# Antibody substitutions against a serine/threonine protein phosphatase

Target, a serine/threonine protein phosphatase or possibly one domain of it: MRNLKDGIRSLVKIDFYGNVHKYFRGTDKDKRCENEVRILKALEERGCDFVPKLLDFDLAEDYICTTNCGSPAPNISRKKSDSLFAKLEKEFGVQHDDPEPRNITYNEKEGKFCVIDFELSTLLPMPAIEESSEEE

Starting antibody Fv: VH: EVQLQQSGPELVKPGASVKMSCKASGYDILFGRINWVKQSHGKSLEWIGRIPPAVDIVFYNQKFKGKATLTVDKSSRTAHMELRSLTSADSALYFCVRIGMDNGELQIYWGQGTTVTVSS VL: DILLTQSPAILSVSPGERVSFSCRASQSVSSFLHWYQQRTNGSPRLVIKYASTLESGIPSRFSGSGSGTDFTLSINSVESEDIADYYCQQVYRGPPTFGGGTKLEIK

Computed backbone of the complex, before any changes:
């Protein structure tokens, strides 16, 4: 078990299997934990595949466990970063509310960028879905 | 099949300590959130504390801080609870409980319980 | 700590009757409340998770409802195997807490 972050707002550890364990700390920790659980569940139900998957949680302990979305991507262009946050909102109805490159990671196993840290995100209604015709 | 096997009954004197064990079969105990629960005389259930997976942090109910100590022996893959300075109020049935999410579904497994009897 | 109050302490009913168990929380627990059955000399067994979701392997005569502070476990046609103590547990805030239990008896 290695510490990824040990700060005032959270403790983040990675286990031997690469899963991420986050313990919320400080101001509004209960609300922040509950919100991240709610957002991650909604994103999975809506089919978003560029965010962590929620593996376990315990609201009484302000705890979540997620899949690992790779290392921070500090050199991501502003254009690419903005595109990911826009996709999150436009296609999946989630406003991140901290849309900064520091919340973008690169998942080498899947070859893609991911968005993390949803503790302050806003859940919107699912964006309109156009009915498809299989004959077209 | 997941099973939690707890150690046998304990008869102990006031002031002594007791250490009981909980060993899993059907899954690796190091990957489960192991909780401990006290049941007094077939009545109310009280949560004692929890050892979450893959971390060295133990969470205690404040009522049991200083009374209970929760550990996991990684080499034997066995969870332990030690109760100290025993009194007759500590006579109870003690359960270990595995709580976790398997494939997105909440899973809760209870051990059979360890009876502790404190008497002179 | 969130207090869970179960009432009544004892329910005594005839086979085939509908029975309801009450659990009231001292503050909102949203839907993060579980129900357990404990038969004599047995360990608790999960019956309803998250207020209303029936646990796999539990008979469909059991159901759960409620959110916030008021929760109900129901058995729509009681059978002799349902004789047990029933407990609610909140897993929302602070230390998890249990209700004091309700004993189900068959007349």
């Amino acid at each position: 078990m290695r510490n990824l972050k040990d700060g005032i707002r959270s403790l983040v550890k990675i286990d031997f299997y690469g899963n991420v364990h986050k313990y919320f700390r400080g101001t509004d920790k209960d609300k922040r934990c509950e919100n991240e659980v709610r957002i991650l569940k909604a994103l999975e139900e809506r089919g978003c595949d560029f965010v962590p998957k929620l593996l376990d949680f315990d609201l009484a302990e302000d705890y979540i466990c997620t899949t690992n979305c790779g290392s921070p991507a500090p050199n991501i262009s502003r254009k690419k970063s903005d595109s990911l946050f826009a996709k999150l909102e436009k296609e999946f109805g989630v406003q991140h509310d901290d849309p900064e490159p520091r919340n973008i990671t690169y998942n080498e196993k899947e070859g893609k960028f991911c968005v993390i840290d949803f503790e302050l995100s806003t859940l919107l209604p699912m964006p309109a879905i156009e009915e498809s015709s299989e004959e077209e | 099949e997941v099973q939690l096997q707890q150690s046998g009954p304990e008869l102990v004197k006031p002031g002594a300590s007791v250490k009981m064990s909980c060993k899993a079969s059907g899954y690796d105990i190091l990957f489960g959130r192991i909780n401990w629960v006290k049941q007094s005389h077939g009545k109310s259930l009280e949560w004692i504390g929890r050892i979450p997976p893959a971390v060295d942090i133990v969470f205690y109910n404040q009522k049991f801080k200083g009374k209970a100590t929760l550990t996991v022996d990684k080499s034997s893959r066995t969870a332990h609870m030690e109760l100290r300075s025993l009194t007759s109020a500590d006579s109870a049935l003690y359960f270990c409980v595995r709580i976790g999410m398997d494939n997105g579904e909440l899973q809760i497994y209870w051990g059979q319980g360890t009876t502790v009897t404190v008497s002179s | 700590d969130i207090l869970l109050t179960q009432s009544p302490a004892i329910l005594s009913v005839s086979p085939g009757e509908r029975v309801s168990f009450s659990c009231r929380a001292s503050q909102s627990v949203s839907s993060f409340l579980h129900w357990y059955q404990q038969r004599t000399n047995g360990s608790p067994r999960l019956v309803i998770k998250y207020a209303s979701t029936l646990e796999s392997g539990i008979p469909s005569r059991f159901s759960g409802s409620g959110s916030g502070t008021d929760f109900t476990l129901s058995i729509n046609s009681v059978e002799s195997e349902d004789i047990a103590d029933y407990y609610c547990q909140q897993v929302y805030r602070g230390p998890p807490t249990f209700g004091g239990g309700t004993k189900l008896e068959i007349k």

The site spans strands (including K13, D15, Y23, L55 to D58 and Y63), helices (including D30, E34 and L59 to E61) and loops (including Y17). Binder residues are prefixed VH or VL and numbered sequentially along each chain; bare residues belong to the target. Every structure and binding verdict here is computed, not measured.

## VL F32→L + VL G94→L

Problem: VL F32 rests against F57 and L59, while VL G94 grazes A60. What does leucine at both positions do?

Solution: The predicted loss is large. VL L94 reaches A60 and E61, but VL L32 misses F57, and VL Y92 loses E34 and L59. Either substitution may have unsettled this patch.

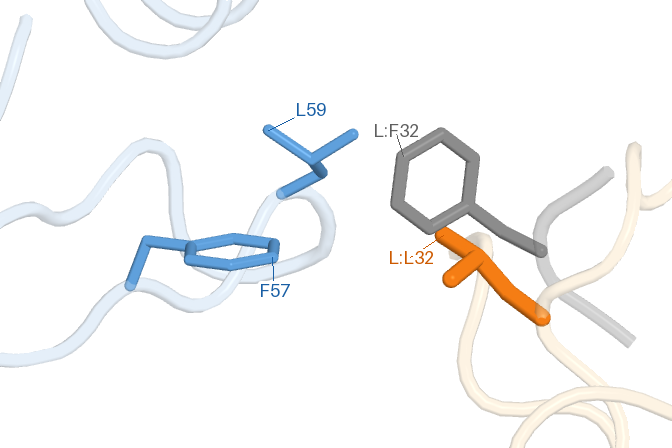
VL F32→L beside F57 and L59, with the old side chain gray, the new one orange and target residues blue. Each close-up shows one of several predicted models, with close polar atoms joined by dashes; the discussion ignores those that don't recur across predictions.

## VH P52→L + VL F32→I + VL Y92→G + VL G94→A

Problem: VH P52 skims Y23, VL G94 skims A60, VL F32 meets F57 and L59, and VL Y92 hydrogen-bonds to E34 beside L59. How does this mutant fare?

Solution: It is far less likely to bind, by the model, which finds no reliable placement. Removing both aromatic rings around L59 is one plausible cause.

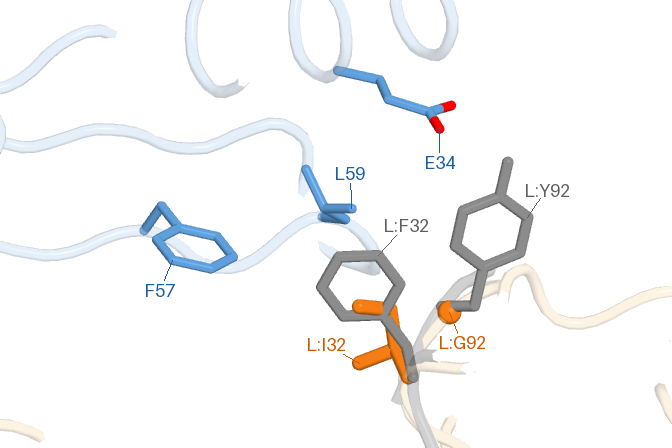
VL F32→I + VL Y92→G near E34, F57 and L59, overlaid on the earlier pose.

## VH I99→T + VH Q107→A

Problem: Neither CDR-H3 residue touches the target consistently. Do smaller side chains matter here?

Solution: The pair is predicted to stabilize the complex and becomes the running best. VH T99 brushes D56, and VH M101 adds F57 to its contacts, perhaps because the loop settles differently.

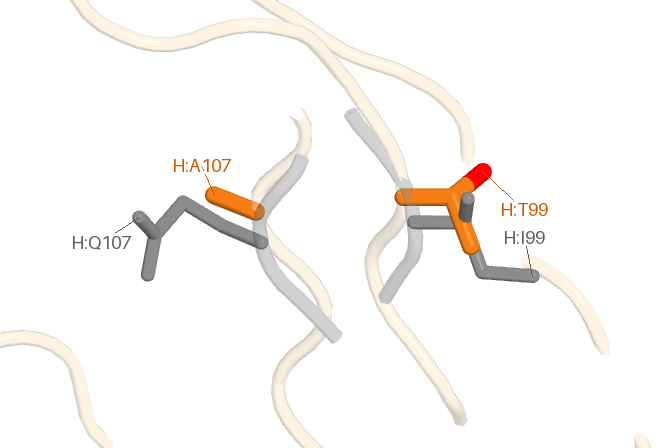
VH I99→T + VH Q107→A, with no target residue close enough to draw.

## VH R33→L

Problem: VH R33 forms salt bridges with D56 and D58, hydrogen-bonds to the F57 backbone and lies against Y63. What follows from leucine?

Solution: Predicted binding is much weaker, with no dependable pose. Leucine offers neither charge nor side-chain hydrogen bonds, probably leaving the aspartates without a partner.

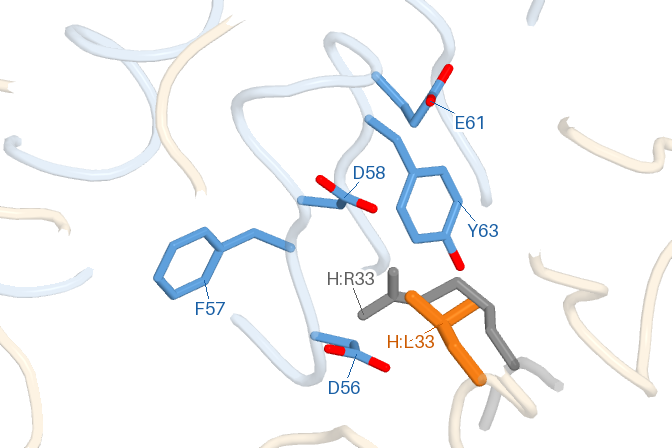
VH R33→L with D56, F57, D58, E61 and Y63.

## VH M101→K

Problem: VH M101 lies along L55, D56 and F57. How does lysine compare?

Solution: The predicted effect is strongly negative, and the binder cannot be placed with confidence. Despite nearby D56, this spot seems to favor a nonpolar side chain, since burying a charge is costly.

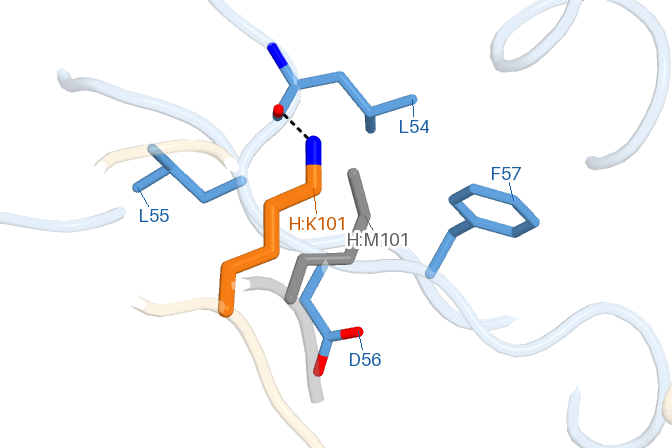
VH M101→K beside L54, L55, D56 and F57.

## VH R33→N + VH F59→D + VL Y50→M + VL Y92→L

Problem: VH R33 pairs with D56 and D58, VH F59 contacts Y23 and E61, VL Y50 meets F57, and VL Y92 meets E34 and L59. What happens when all change?

Solution: A large predicted loss follows, without a trustworthy pose. Losing the arginine may suffice, as the leucine mutant suggests, and VH D59 could also repel E61.

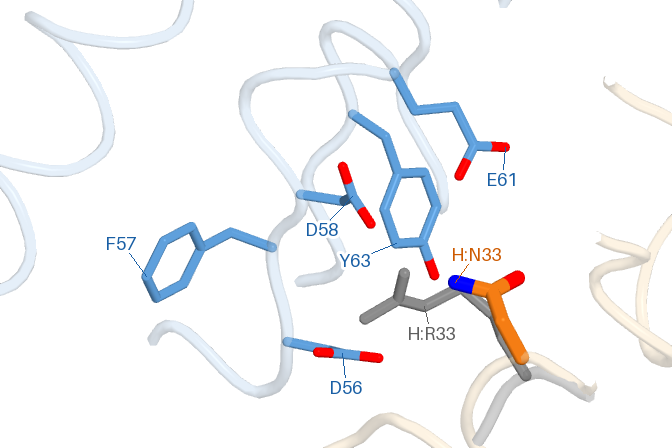
VH R33→N near D56, D58 and Y63, overlaid on the earlier pose.

## VH I57→D + VH M101→L + VL E55→D + VL Y92→R

Problem: VH I57 touches K13 and Y23, VH M101 covers L55 to F57, and VL Y92 meets E34 and L59. VL E55 has no lasting contact. What is the net effect?

Solution: Predicted binding is far weaker. VH D57 pairs with K13, VL R92 pairs with D30 and E34, and VH L101 extends to L54. However, VL F32 loses F57 and VL R93 loses its E34 bridge. The new charge pairs apparently cannot repay what they displace.

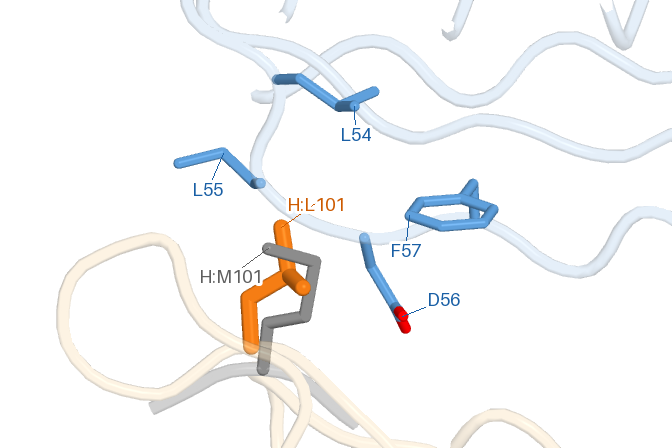
VH M101→L beside L54, L55, D56 and F57.

## VH L30→T + VL R93→Y

Problem: VH L30 leans on Y17, and VL R93 forms salt bridges with D30 and E34. How do threonine and tyrosine perform?

Solution: They are predicted to destabilize the complex. VH T30 only grazes Y17, and VL Y93 only grazes D30 and A60. The lost bridges and packing probably outweigh new contacts from VL G94 and VL P96 to A60.

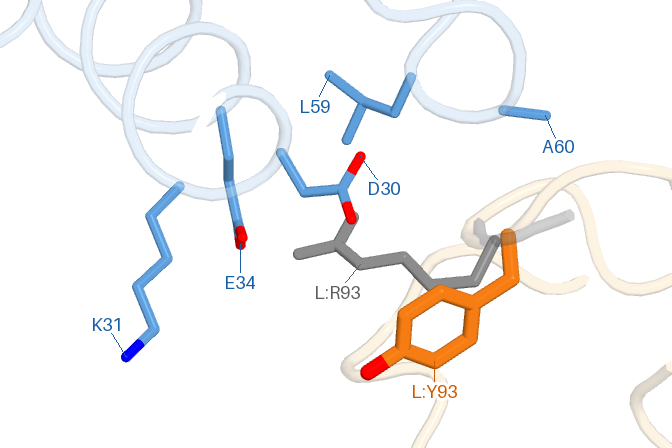
VL R93→Y near D30, E34 and A60.

## VH A54→G + VH V55→I + VL E55→L + VL R93→K

Problem: VH A54 contacts D15, VH V55 contacts K13 and H21, VL R93 pairs with D30 and E34, and VL E55 has no regular partner. What does this set do?

Solution: Binding is much less likely, by the model. VH G54 leaves D15, VH I55 makes no stable contact, and VH I57 loses K13. VL K93 keeps the charge but not the bridges, suggesting that arginine's reach and shape matter.

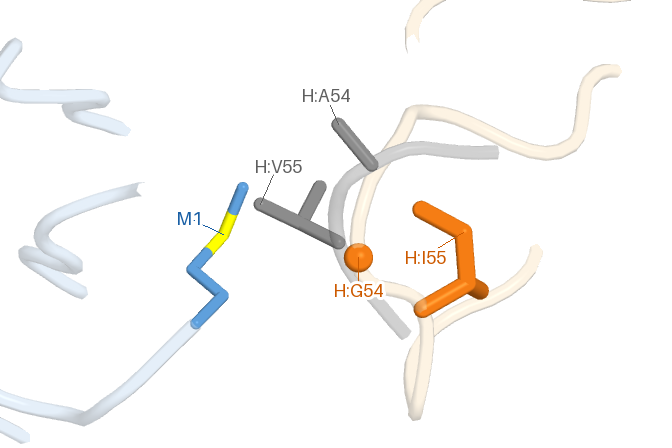
VH V55→I + VH A54→G near M1, with the old binder overlaid on the new pose.

## VH A54→M + VH G100→Q + VL F32→I + VL Y50→S

Problem: VH A54 meets D15, VH G100 skims D56, and VL F32 and VL Y50 both contact F57. Which way does binding move?

Solution: The predicted effect is heavily negative. VH M54 spreads over D15, F16 and Y17, but neither VL I32 nor VL S50 holds F57. The missing aromatic packing is a likely contributor.

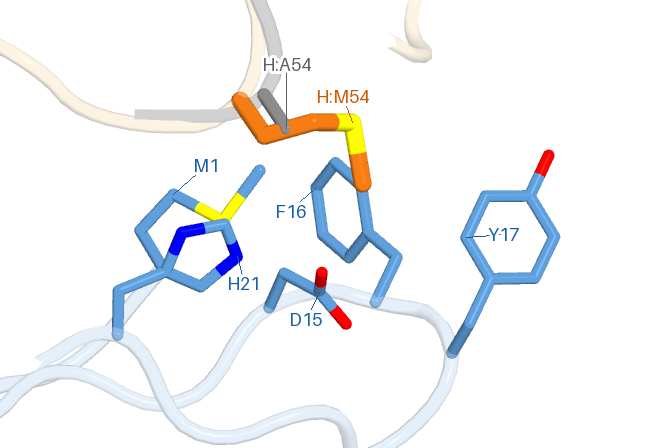
VH A54→M beside D15, F16 and Y17.

## VH I108→V + VL S30→T + VL S31→N + VL F32→Y

Problem: VL F32 meets F57 and L59, VL S30 brushes E34, and the other two lack consistent contacts. What do these substitutions bring?

Solution: They bring a predicted gain, making this the running best. VL Y32 keeps the ring against F57 and L59, and VL T30 still brushes E34. These essentially unchanged contacts do not explain the gain.

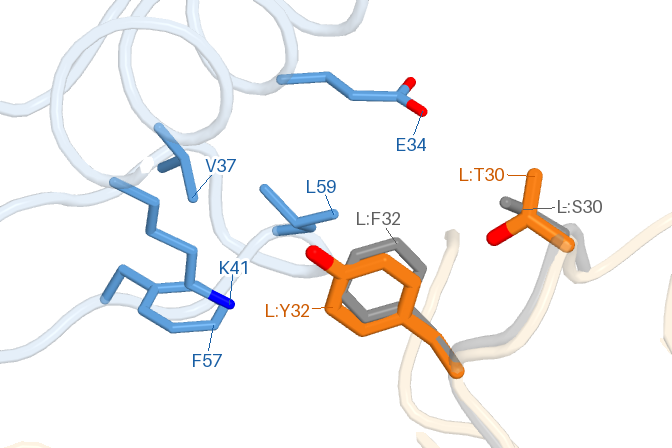
VL F32→Y + VL S30→T near E34, F57 and L59.

## VL G94→E

Problem: VL G94 lightly touches A60. What does glutamate do here?

Solution: Predicted binding is weaker. VL E94 presses against A60, but VH R33 loses its F57 backbone hydrogen bond and its packing against D58. Added bulk, or negative charge near E61, may shift the binder.

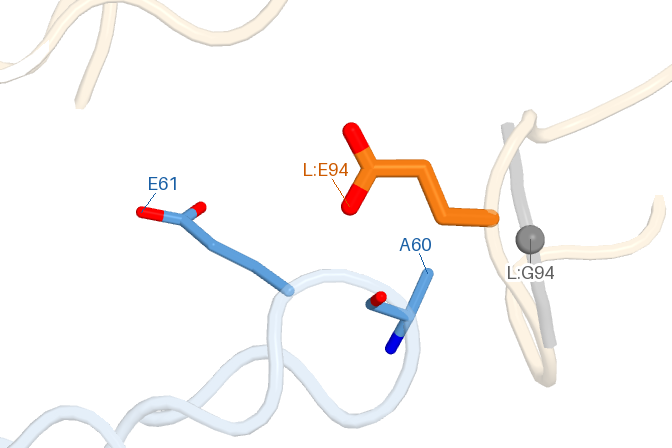
VL G94→E beside A60 and E61.

## VH P52→T

Problem: VH P52 just reaches Y23. How does threonine fare?

Solution: The predicted effect is positive, and this mutant becomes the running best. VH T52 lightly touches H21, Y23, E61 and Y63, while VH D28 gains Y17 and VH F59 loses Y23. A small polar residue may suit these polar neighbors, or let the loop relax.

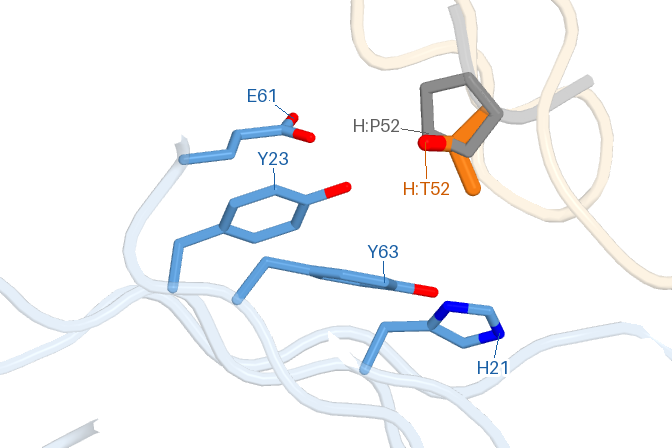
VH P52→T among H21, Y23, E61 and Y63.

## VH F31→L + VH T52→P + VH T99→V + VL T30→S

Problem: VH F31 rests on Y17. The lighter contacts are VH T52 around Y23, VH T99 at D56 and VL T30 at E34. What results?

Solution: The mutant is less likely to bind, by the model. VH L31 and VH D28 both lose Y17, and VH P52 skims only Y23. Restoring proline probably costs something, and a new bridge from VH D56 to K13 does not compensate.

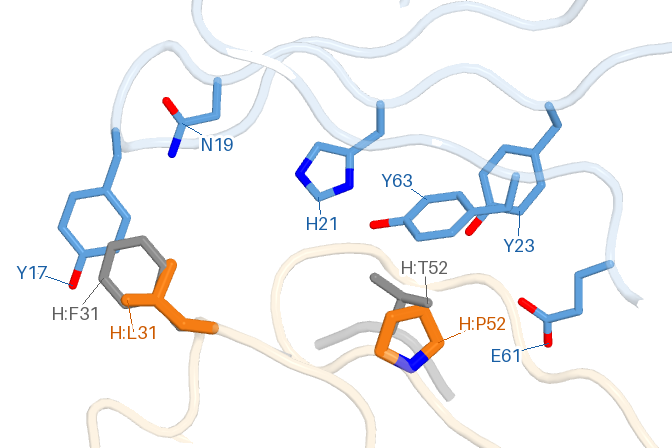
VH T52→P + VH F31→L near Y17, H21, Y23 and Y63.

## VL Y92→F

Problem: VL Y92 lies against E34 and L59 and hydrogen-bonds to E34. What does removing its hydroxyl do?

Solution: Predicted binding is about the same, and the running best keeps tyrosine. VL F92 preserves the packing without the hydrogen bond, so the ring appears to matter more than the hydroxyl.

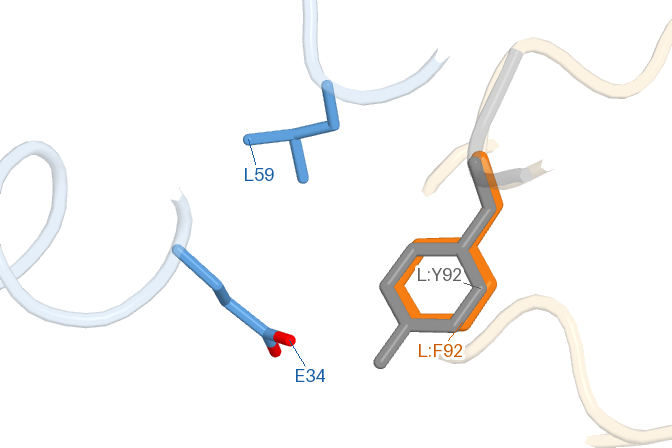
VL Y92→F beside E34 and L59.

## VH F31→L + VH T52→P + VH A107→Q + VL T30→S

Problem: VH F31 contacts Y17, VH T52 brushes Y23 and its neighbors, VL T30 brushes E34, and VH A107 has no lasting contact. How does this combination compare?

Solution: The result is a predicted loss. VH L31 keeps Y17 this time, but VH P52 again skims only Y23, and VH A54 loses D15. Both mutants restoring proline fare worse, consistent with a preference for threonine, though they share other substitutions.

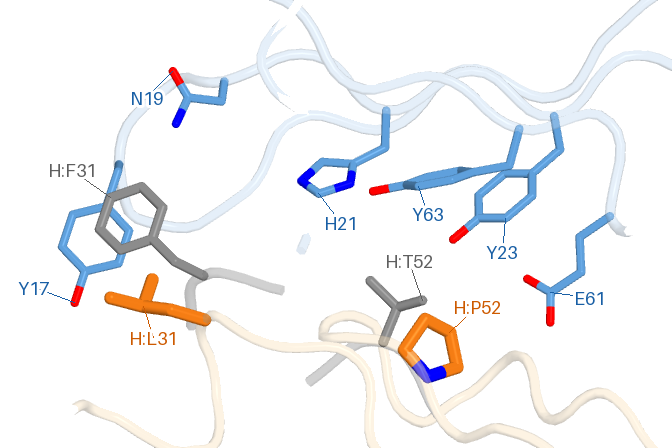
VH F31→L + VH T52→P near Y17, H21, Y23 and Y63.

## The final design and what the target wants

The overall best carries VH P52→T + VH I99→T + VH Q107→A + VH I108→V + VL S30→T + VL S31→N + VL F32→Y. Its predicted binding is far stronger than the starting design's, with a confidently modelled interface.

Final sequence: VH: EVQLQQSGPELVKPGASVKMSCKASGYDILFGRINWVKQSHGKSLEWIGRITPAVDIVFYNQKFKGKATLTVDKSSRTAHMELRSLTSADSALYFCVRTGMDNGELAVYWGQGTTVTVSS VL: DILLTQSPAILSVSPGERVSFSCRASQSVTNYLHWYQQRTNGSPRLVIKYASTLESGIPSRFSGSGSGTDFTLSINSVESEDIADYYCQQVYRGPPTFGGGTKLEIK

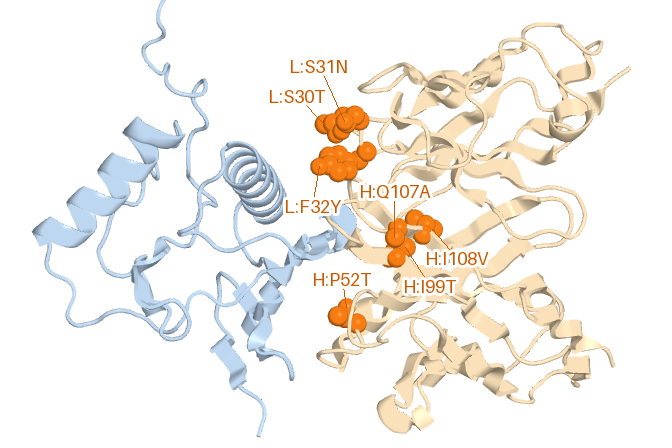
The final complex, with the target pale blue, the binder pale orange and side chains that differ from the start as orange spheres.

The predictions favor arginine facing the acidic patches: VH R33 at D56 and D58, and VL R93 at D30 and E34. VH R50, never varied, also pairs with D58 and E61.

Around F57 and L59, they favor nonpolar VH M101 and aromatic rings at VL 32 and VL 92, with the latter's hydroxyl optional. Threonine is preferred to proline at VH 52. The best design also keeps VH D28, VH L30 and VH F31 against Y17, and compact nonpolar VH A54, VH V55 and VH I57 against the strands.

The predictions argue against leucine at VH 33, lysine at VH 101 and glutamate at VL 94. Less certainly, because other substitutions came along, they also disfavor replacing VL R93, removing the light-chain rings, and adding salt bridges at the expense of existing packing.